The target is a bacterial YdhG-like domain-containing protein. Its site, approached here by a nanobody, spans β-strands and adjoining loops that display aromatic and basic side chains.

Target sequence: MNTVKPENVAEYIAGFPKETQLILEQIRTTISKTCPDAEEKISYGMPTFTHRGKVLVHFAAFKNHIGFYATPTGHEAFREEFSRYKTGKGSARFPLDEPMPLDLIDRIVKFRMK

Starting nanobody: DVQLVESGGGLVQPGGSLRLSCAASGFDDDIDFWGWFRQAPGKEREFIGAIDWDLGDTFYAVSEKGRFTISRDNSKNTLYLQMNSLRPEDTAVYYCAAGDLYRGRLPRADYWGQGTLVTVSS

Backbone model:
């Protein structure tokens, strides 16, 4: 478990095993490419991307999954794609031992930008 | 509306352990986290950690190398903070809080308990 309080997303990512770092960087890069004006920061101990003062997504690494938080309306809008994952009303688990759904992440970020 | 009531605070010796409880009542469909904050005298309120309301994943802002653990008992609608290896620096008022991750402002909870004092001293 990461014992250092990360000040930014790069520090957060550096605290994980190399395989997990690669996945986190894929997610980070996908969001940044989709929304180049987004600001990245740490909120509540996890990477957070905002656009024009509005949260786009949070995400976090756990032992066996990524926790992905894209708002209840974002998750509802993509209900079919989320149906294969464990979900809450504004959260989803993406297993680390499966391909990360980067296309879904891109589309959700585009949806959240509207 | 949600009401949050903390209990379990008190005086404990350095190296000791303490478990705080937060009983919740009421309902708000917009809540997505349930967690703990603390405020030491003369300092700003500090996020400790929280649990994803729906999925139960825990996440922590304070680097405590396994000293603090958050858990939940859904049958009692109660959130716990287990604190081990306590130090004088952990002396603070501990608050239970619940809120929404998606507001786009500085993180803040919508609901707060009254706080419970933890004093770590010989």
């Amino acid at each position: 478990m990461n014992t250092v309080k990360p000040e930014n997303v790069a520090e957060y990512i550096a605290g994980f095993p190399k395989e997990t770092q690669l996945i986190l960087e894929q997610i980070r890069t996908t969001i940044s490419k989709t929304c180049p004006d987004a600001e990245e920061k740490i909120s509540y101990g996890m990477p957070t991307f905002t656009h024009r003062g509005k949260v786009l997504v949070h995400f976090a690494a756990f032992k066996n999954h990524i926790g992905f938080y894209a708002t209840p309306t974002g998750h509802e809008a993509f209900r079919e794609e989320f149906s294969r994952y464990k979900t809450g009303k504004g959260s989803a688990r993406f297993p680390l031992d499966e391909p990360m759904p980067l296309d879904l992440i891109d589309r959700i970020v585009k949806f959240r930008m509207k | 509306d949600v009401q949050l009531v903390e209990s379990g605070g008190g005086l404990v010796q350095p190296g000791g352990s303490l478990r705080l409880s937060c009983a919740a009542s009421g309902f708000d469909d917009d809540i997505d986290f349930w967690g703990w904050f603390r405020q030491a005298p003369g300092k700003e309120r500090e996020f400790i950690g929280a649990i994803d309301w729906d999925l139960g994943d825990t996440f922590y802002a304070v680097s405590e190398k396994g000293r603090f653990t958050i858990s939940r008992d859904n049958s009692k609608n109660t959130l716990y903070l287990q604190m081990n290896s306590l130090r004088p620096e952990d002396t603070a008022v501990y608050y239970c809080a619940a809120g929404d991750l998606y507001r786009g402002r500085l993180p803040r909870a919508d609901y707060w308990g009254q706080g419970t004092l933890v004093t770590v001293s010989s």

All structures and binding changes are computed, and none has been checked by experiment. Numbering is sequential along each chain rather than by an antibody scheme. Each mutant is made from and compared with the incumbent, the best design so far.

## Mutant 1

Asp57Gln in CDR2 is predicted to impair binding severely. The aspartate lies against target Phe62, hydrogen-bonds to His65 and forms a salt bridge with Arg93. The mutant cannot be placed reliably, probably because a neutral amide cannot replace that charge pairing.

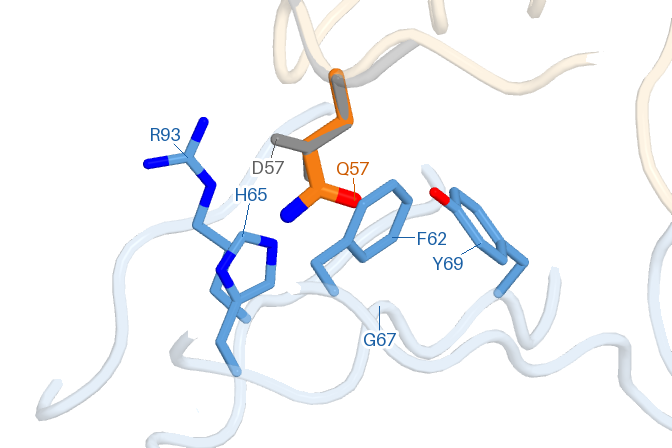
Asp57Gln overlaid on the incumbent's pose, with the old side chain gray, the new orange, and target residues including Phe62, His65 and Arg93 blue. These views use one predicted model apiece and draw its polar contacts as dashes; the description keeps to bonds found in a majority of the models.

## Mutant 2

Asp29Glu/Leu101Ser/Tyr102Val is far inferior by the score. In CDR3, Leu101 covers target Tyr44, Met46 and His58, while Tyr102 reaches His58, Tyr69, Thr71, Pro72 and Gly90. Binder Asp29 only grazes the target. No dependable pose emerges, plausibly because the smaller CDR3 side chains bury less surface.

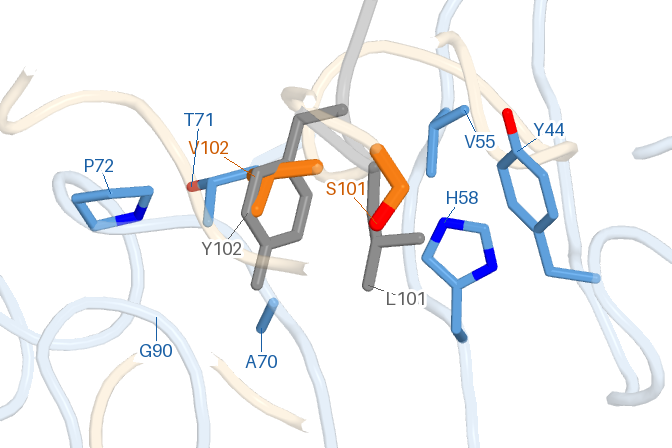
Leu101Ser/Tyr102Val on the incumbent's pose, near target Tyr44, His58 and Pro72.

## Mutant 3

Phe59Trp/Tyr102Met/Pro107Tyr is predicted to improve binding and becomes the incumbent. In CDR2, Trp59 retains contact with target Met46, adds Phe62 and Tyr69, and hydrogen-bonds to the Tyr44 backbone. Met102 rests only on target Ala70, and Tyr107 meets target Tyr44 more lightly than proline does. Wider aromatic packing may help, but no edit is isolated.

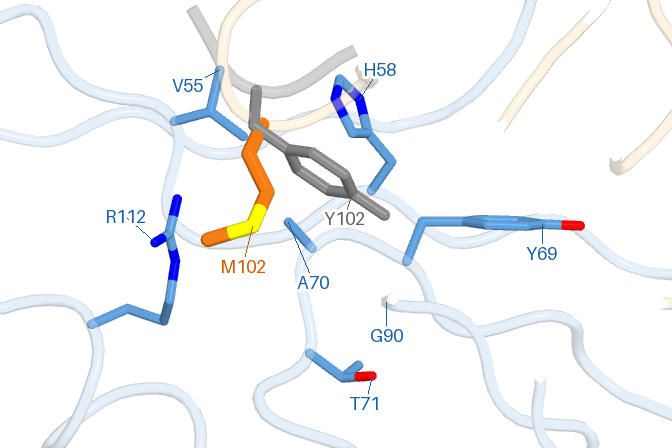
Tyr102Met among target His58, Tyr69, Ala70 and Thr71.

## Mutant 4

Leu55Ser/Arg108Ile is predicted to be highly damaging. In the incumbent, CDR2 Leu55 lies along target Lys86, Thr87 and Gly88, and the backbone of CDR3 Arg108 hydrogen-bonds to target Tyr44. The mutant's placement is uncertain, and either edit could be responsible.

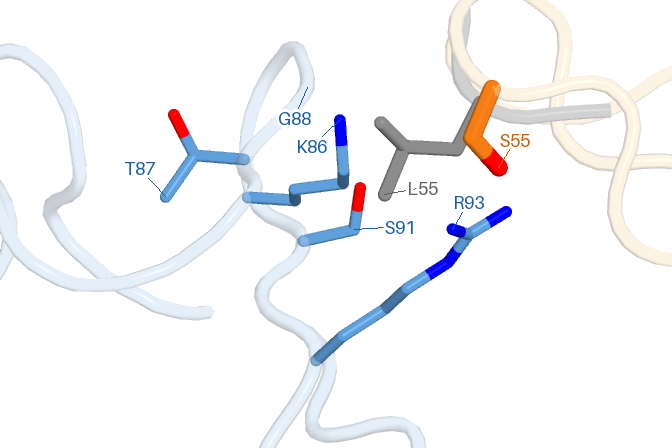
Leu55Ser on the incumbent's pose, beside target Lys86, Thr87 and Gly88.

## Mutant 5

Leu55Ser alone is predicted to diminish binding sharply. Again there is no reliable pose, so this edit suffices without Arg108Ile. Serine could still make leucine's backbone hydrogen bond to target Arg93, which points to lost nonpolar packing as the likely cause.

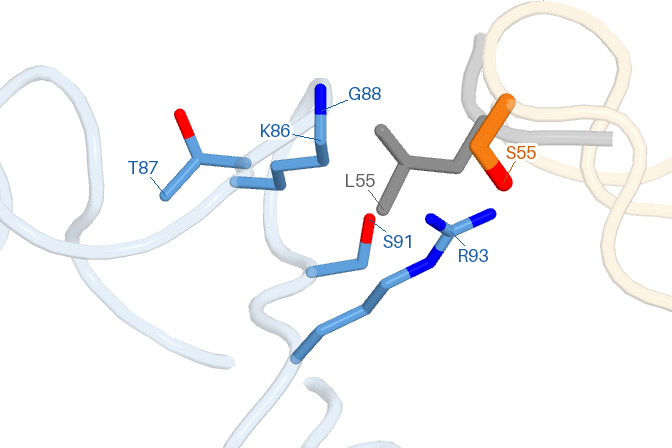
Leu55Ser overlaid on the incumbent's pose, near target Thr87, Ser91 and Arg93.

## Mutant 6

Asp57Ser/Met102Gly is greatly inferior by the score. Ser57 keeps target Phe62 but loses His65, and a hydrogen bond replaces the Arg93 salt bridge. Gly102 gives up packing against target Ala70, and the pose shifts. Both edits may contribute.

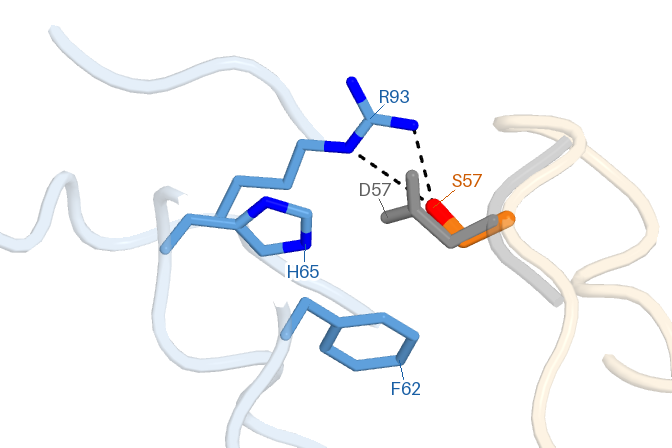
Asp57Ser with target Phe62, His65 and Arg93.

## Mutant 7

Asp57Leu/Leu101Asp/Tyr107Arg is predicted to impair binding heavily. The edits remove the acidic partner of target Arg93, put a carboxylate where leucine meets target Tyr44, Met46 and Tyr69, and add a peripheral positive charge. No credible complex results, consistent with mismatched polarity.

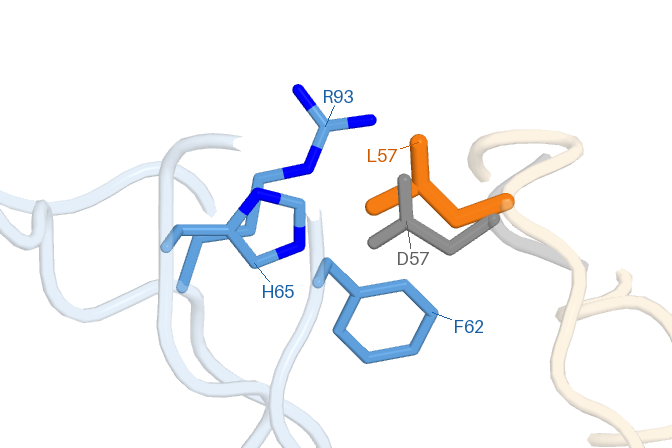
Asp57Leu on the incumbent's pose, facing target Phe62, His65 and Arg93.

## Mutant 8

Leu101His/Tyr107Phe/Arg108Trp is predicted to diminish binding. His101 contacts target Tyr44 and His58 but loses Met46, Tyr69 and the backbone hydrogen bond to His58. Contacts at binder positions 107 and 108 are unchanged, making the more polar histidine the likeliest cause.

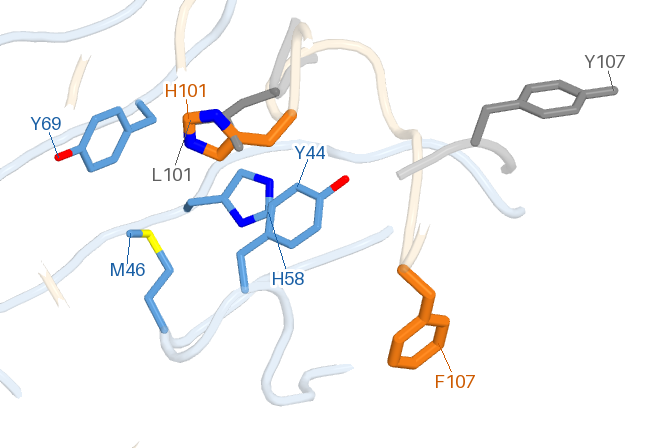
Leu101His/Tyr107Phe with target Tyr44, Met46, His58 and Tyr69.

## Mutant 9

Asp54Arg/Tyr107Trp is predicted to be tolerated, with little net change, so the incumbent stays. In CDR2, Arg54 still touches target Gly88 and Lys89 but forfeits the hydrogen bond and salt bridge to Lys89. Binder Asp30 and Asp100 now engage that lysine, perhaps compensating. Trp107 only skims the target.

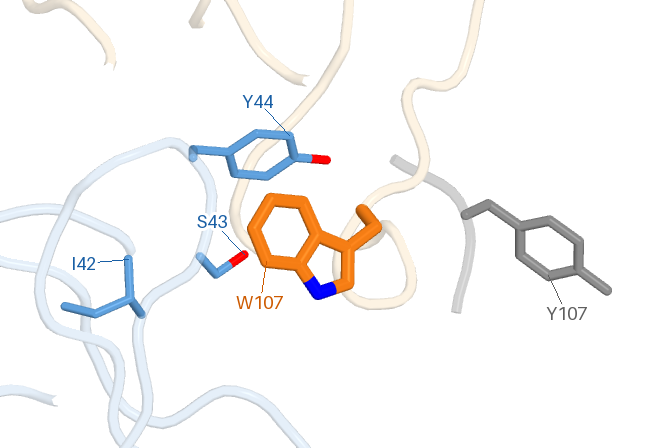
Tyr107Trp near target Ile42, Ser43 and Tyr44, with the incumbent overlaid on the new pose.

## Mutant 10

Asp54Glu/Leu101Glu is predicted to be severely damaging. Glu54 preserves the charge that pairs with target Lys89, whereas Glu101 brings an acid to the hydrophobic patch around target Met46. The latter more readily explains the lack of a dependable pose.

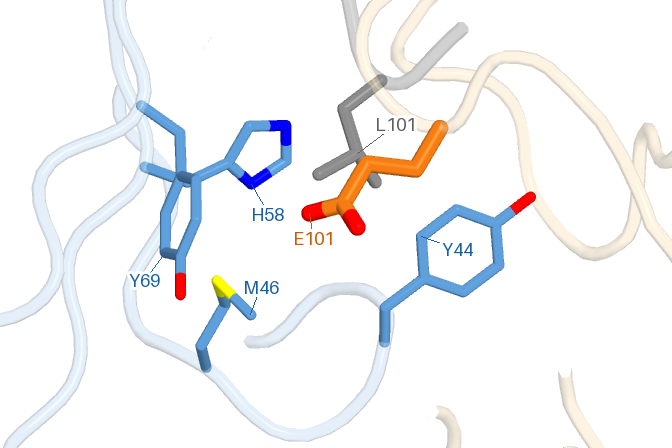
Leu101Glu with target Tyr44, Met46, His58 and Tyr69.

## Mutant 11

Leu55Asp/Arg105Gly/Arg108Phe is far inferior by the score. It removes the leucine lying along target Lys86 to Gly88 and the CDR3 arginine touching target Gly53. Placement is unreliable, as with Leu55Ser, although the cause is not isolated here.

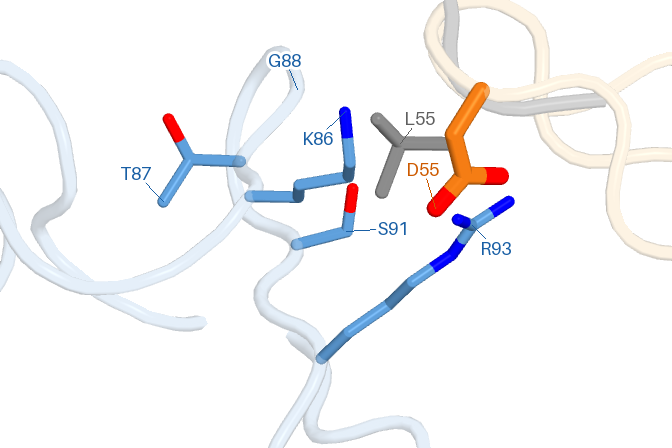
Leu55Asp on the incumbent's pose, beside target Lys86, Thr87 and Gly88.

## Mutant 12

Met102Phe is predicted to impair binding strongly. Beyond target Ala70, the ring reaches Val55, His58, Tyr69 and Thr71. However, the pose shifts, separating binder Trp59 from target Tyr69 and binder Asp32 from target Lys89. The rigid ring may gain local contact at the expense of overall fit.

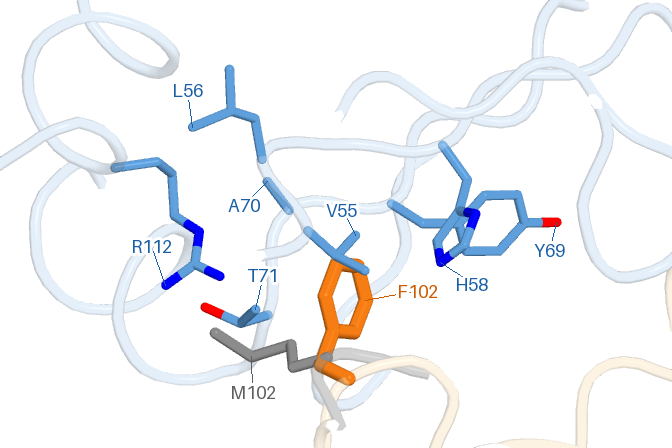
Met102Phe among target Val55, His58, Tyr69, Ala70 and Thr71.

## Mutant 13

Asp57Ser/Trp59Phe/Met102Tyr is predicted to diminish binding greatly. Positions 59 and 102 revert to their starting residues, while Ser57 cannot form the salt bridge with target Arg93. No trustworthy pose is found, in line with the poor results of other mutants lacking Asp57.

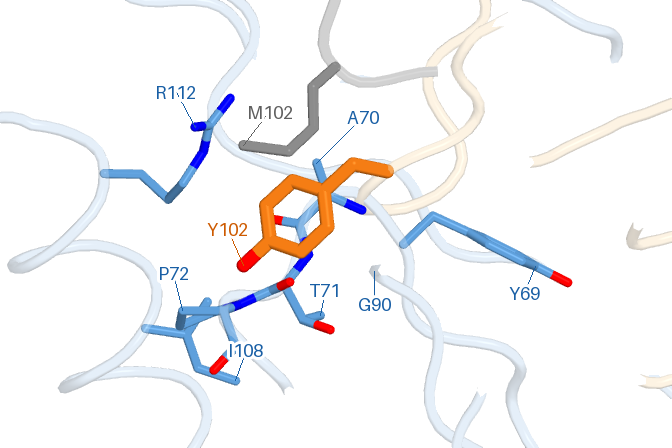
Met102Tyr on the incumbent's pose, near target Tyr69, Ala70, Thr71 and Pro72.

## Mutant 14

Asp29Ser/Leu55Trp is predicted to be very damaging. In CDR1, Ser29 gains hydrogen bonds to target Lys89, although binder Asp32 loses contact there. Trp55 keeps target Lys86 and Thr87 but loses Gly88 and the backbone hydrogen bond to Arg93, suggesting that the indole is too bulky.

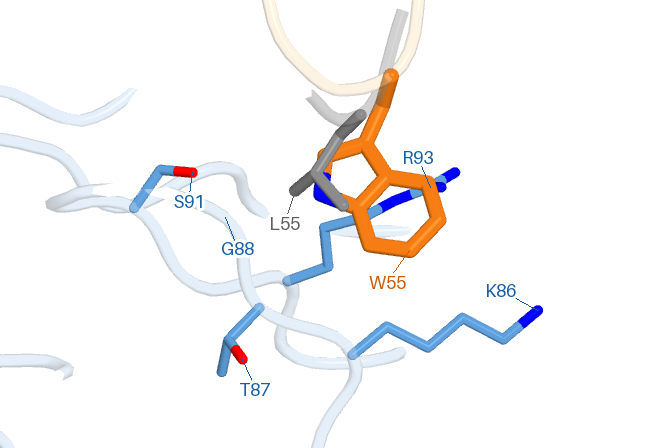
Leu55Trp with target Lys86, Thr87, Gly88 and Arg93.

## Mutant 15

Leu101Val is inferior by the score. Valine touches target Tyr44 and His58 but loses Met46, Tyr69 and the backbone hydrogen bond to His58. Elsewhere, more packing is lost than gained. Hydrophobicity alone seems insufficient without leucine's reach and shape.

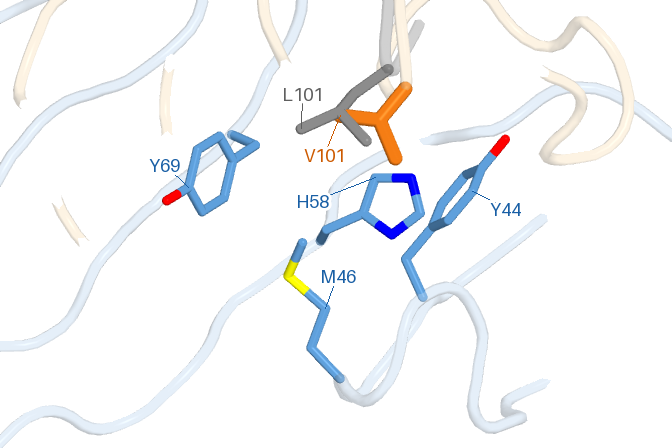
Leu101Val with target Tyr44, Met46, His58 and Tyr69.

## Mutant 16

Trp34Met in CDR1 is predicted to boost binding and is carried forward. Neither residue steadily touches the target, so direct contacts do not explain the gain. The pose shifts, bringing binder Phe33 against target Met46 and His58, while binder Leu101 stops packing against target Tyr44. The smaller side chain may let the loops settle differently.

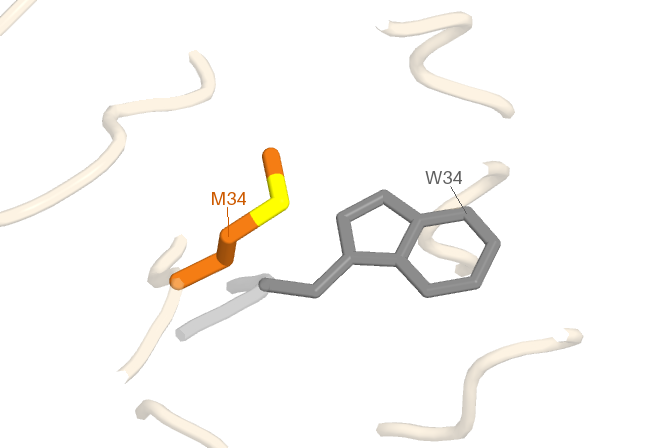
Trp34Met, with no target residue near enough to draw.

## Mutant 17

Asp29Ser/Trp59Phe is predicted to be advantageous and becomes the incumbent. Ser29 replaces packing against target Lys89 with a backbone hydrogen bond. Phe59 retains target Met46, Phe62 and Tyr69 but loses the bond to the Tyr44 backbone. As the pose shifts, the binder's Ile31 and Leu101 backbones bond to target Lys89 and Tyr44, respectively. Both edits appear in earlier, far inferior mutants, so their context probably matters.

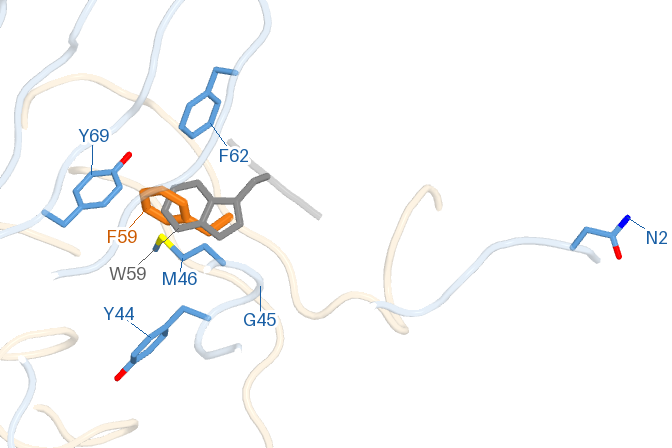
Trp59Phe with target Tyr44, Met46, Phe62 and Tyr69.

## Mutant 18

Asp30Trp/Arg108Leu is predicted to impair binding. CDR1 position 30 only brushes target Lys89 with either side chain, and Leu108 loses a faint contact with target Tyr44. The cost may be indirect, since binder Arg103 and Tyr107 lose packing against target Pro72 and Ser43, respectively.

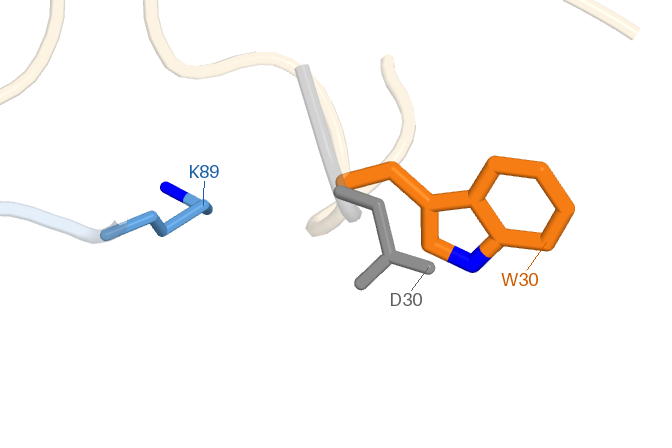
Asp30Trp beside target Lys89.

## Mutant 19

Asp54Gly/Arg105Glu/Tyr107Phe is predicted to be damaging. Glu105 gains a salt bridge with target Lys41, but Gly54 loses its hold on target Gly88 and Lys89, and Phe107 lacks tyrosine's hydrogen bonds to target Tyr44. These losses apparently outweigh the new charge pair.

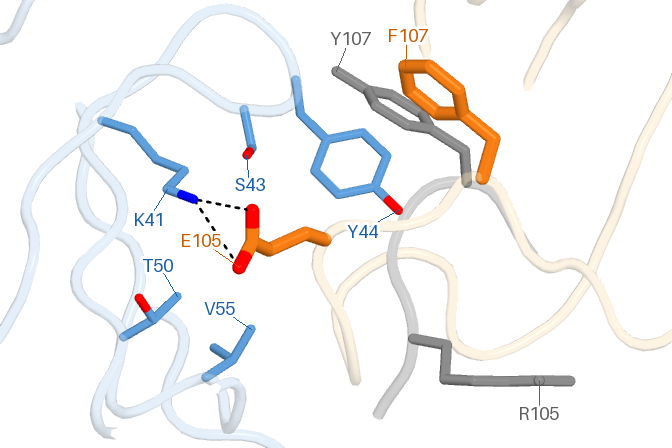
Arg105Glu/Tyr107Phe near target Lys41, Ser43 and Tyr44, with the incumbent overlaid on the new pose.

## Final design

Mutant 17 is the best overall and is far superior to the start by the score, with a confidently modelled interface. It carries Asp29Ser/Trp34Met/Tyr102Met/Pro107Tyr, position 59 having returned to phenylalanine.

Final sequence: DVQLVESGGGLVQPGGSLRLSCAASGFDSDIDFMGWFRQAPGKEREFIGAIDWDLGDTFYAVSEKGRFTISRDNSKNTLYLQMNSLRPEDTAVYYCAAGDLMRGRLYRADYWGQGTLVTVSS

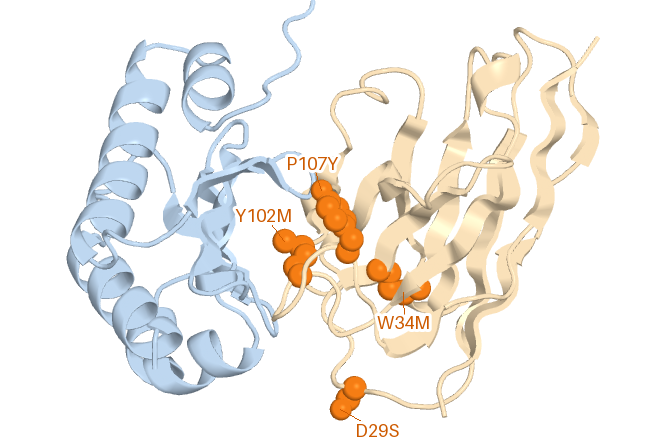
The final complex, with the target pale blue, the binder pale orange and side chains that differ from the start as orange spheres.

## What the predictions favor

In CDR2, the predictions favor aspartate at 57, facing target His65 and Arg93, and leucine at 55, against target Lys86 and Thr87. An aromatic residue at 59 suits target Met46, Phe62 and Tyr69. Binder Asp52 bonds to target Ser91, while Asp54 and the CDR1 backbone hold target Lys89, although other binder acids may substitute for Asp54.

In CDR3, they favor leucine at 101 and flexible methionine at 102. In the final pose, Met102 covers target Tyr44, Met46, His58 and Tyr69, the patch earlier occupied by Leu101, while Leu101 and Tyr107 hydrogen-bond to target Tyr44. Away from direct contact, methionine is preferred to tryptophan at binder position 34.

The changes to avoid in the binder are neutralizing 57, placing small polar or very bulky residues at 55, shortening 101 or making it polar, and replacing Met102 with an aromatic ring. Added local contacts need not improve predicted binding when they displace others.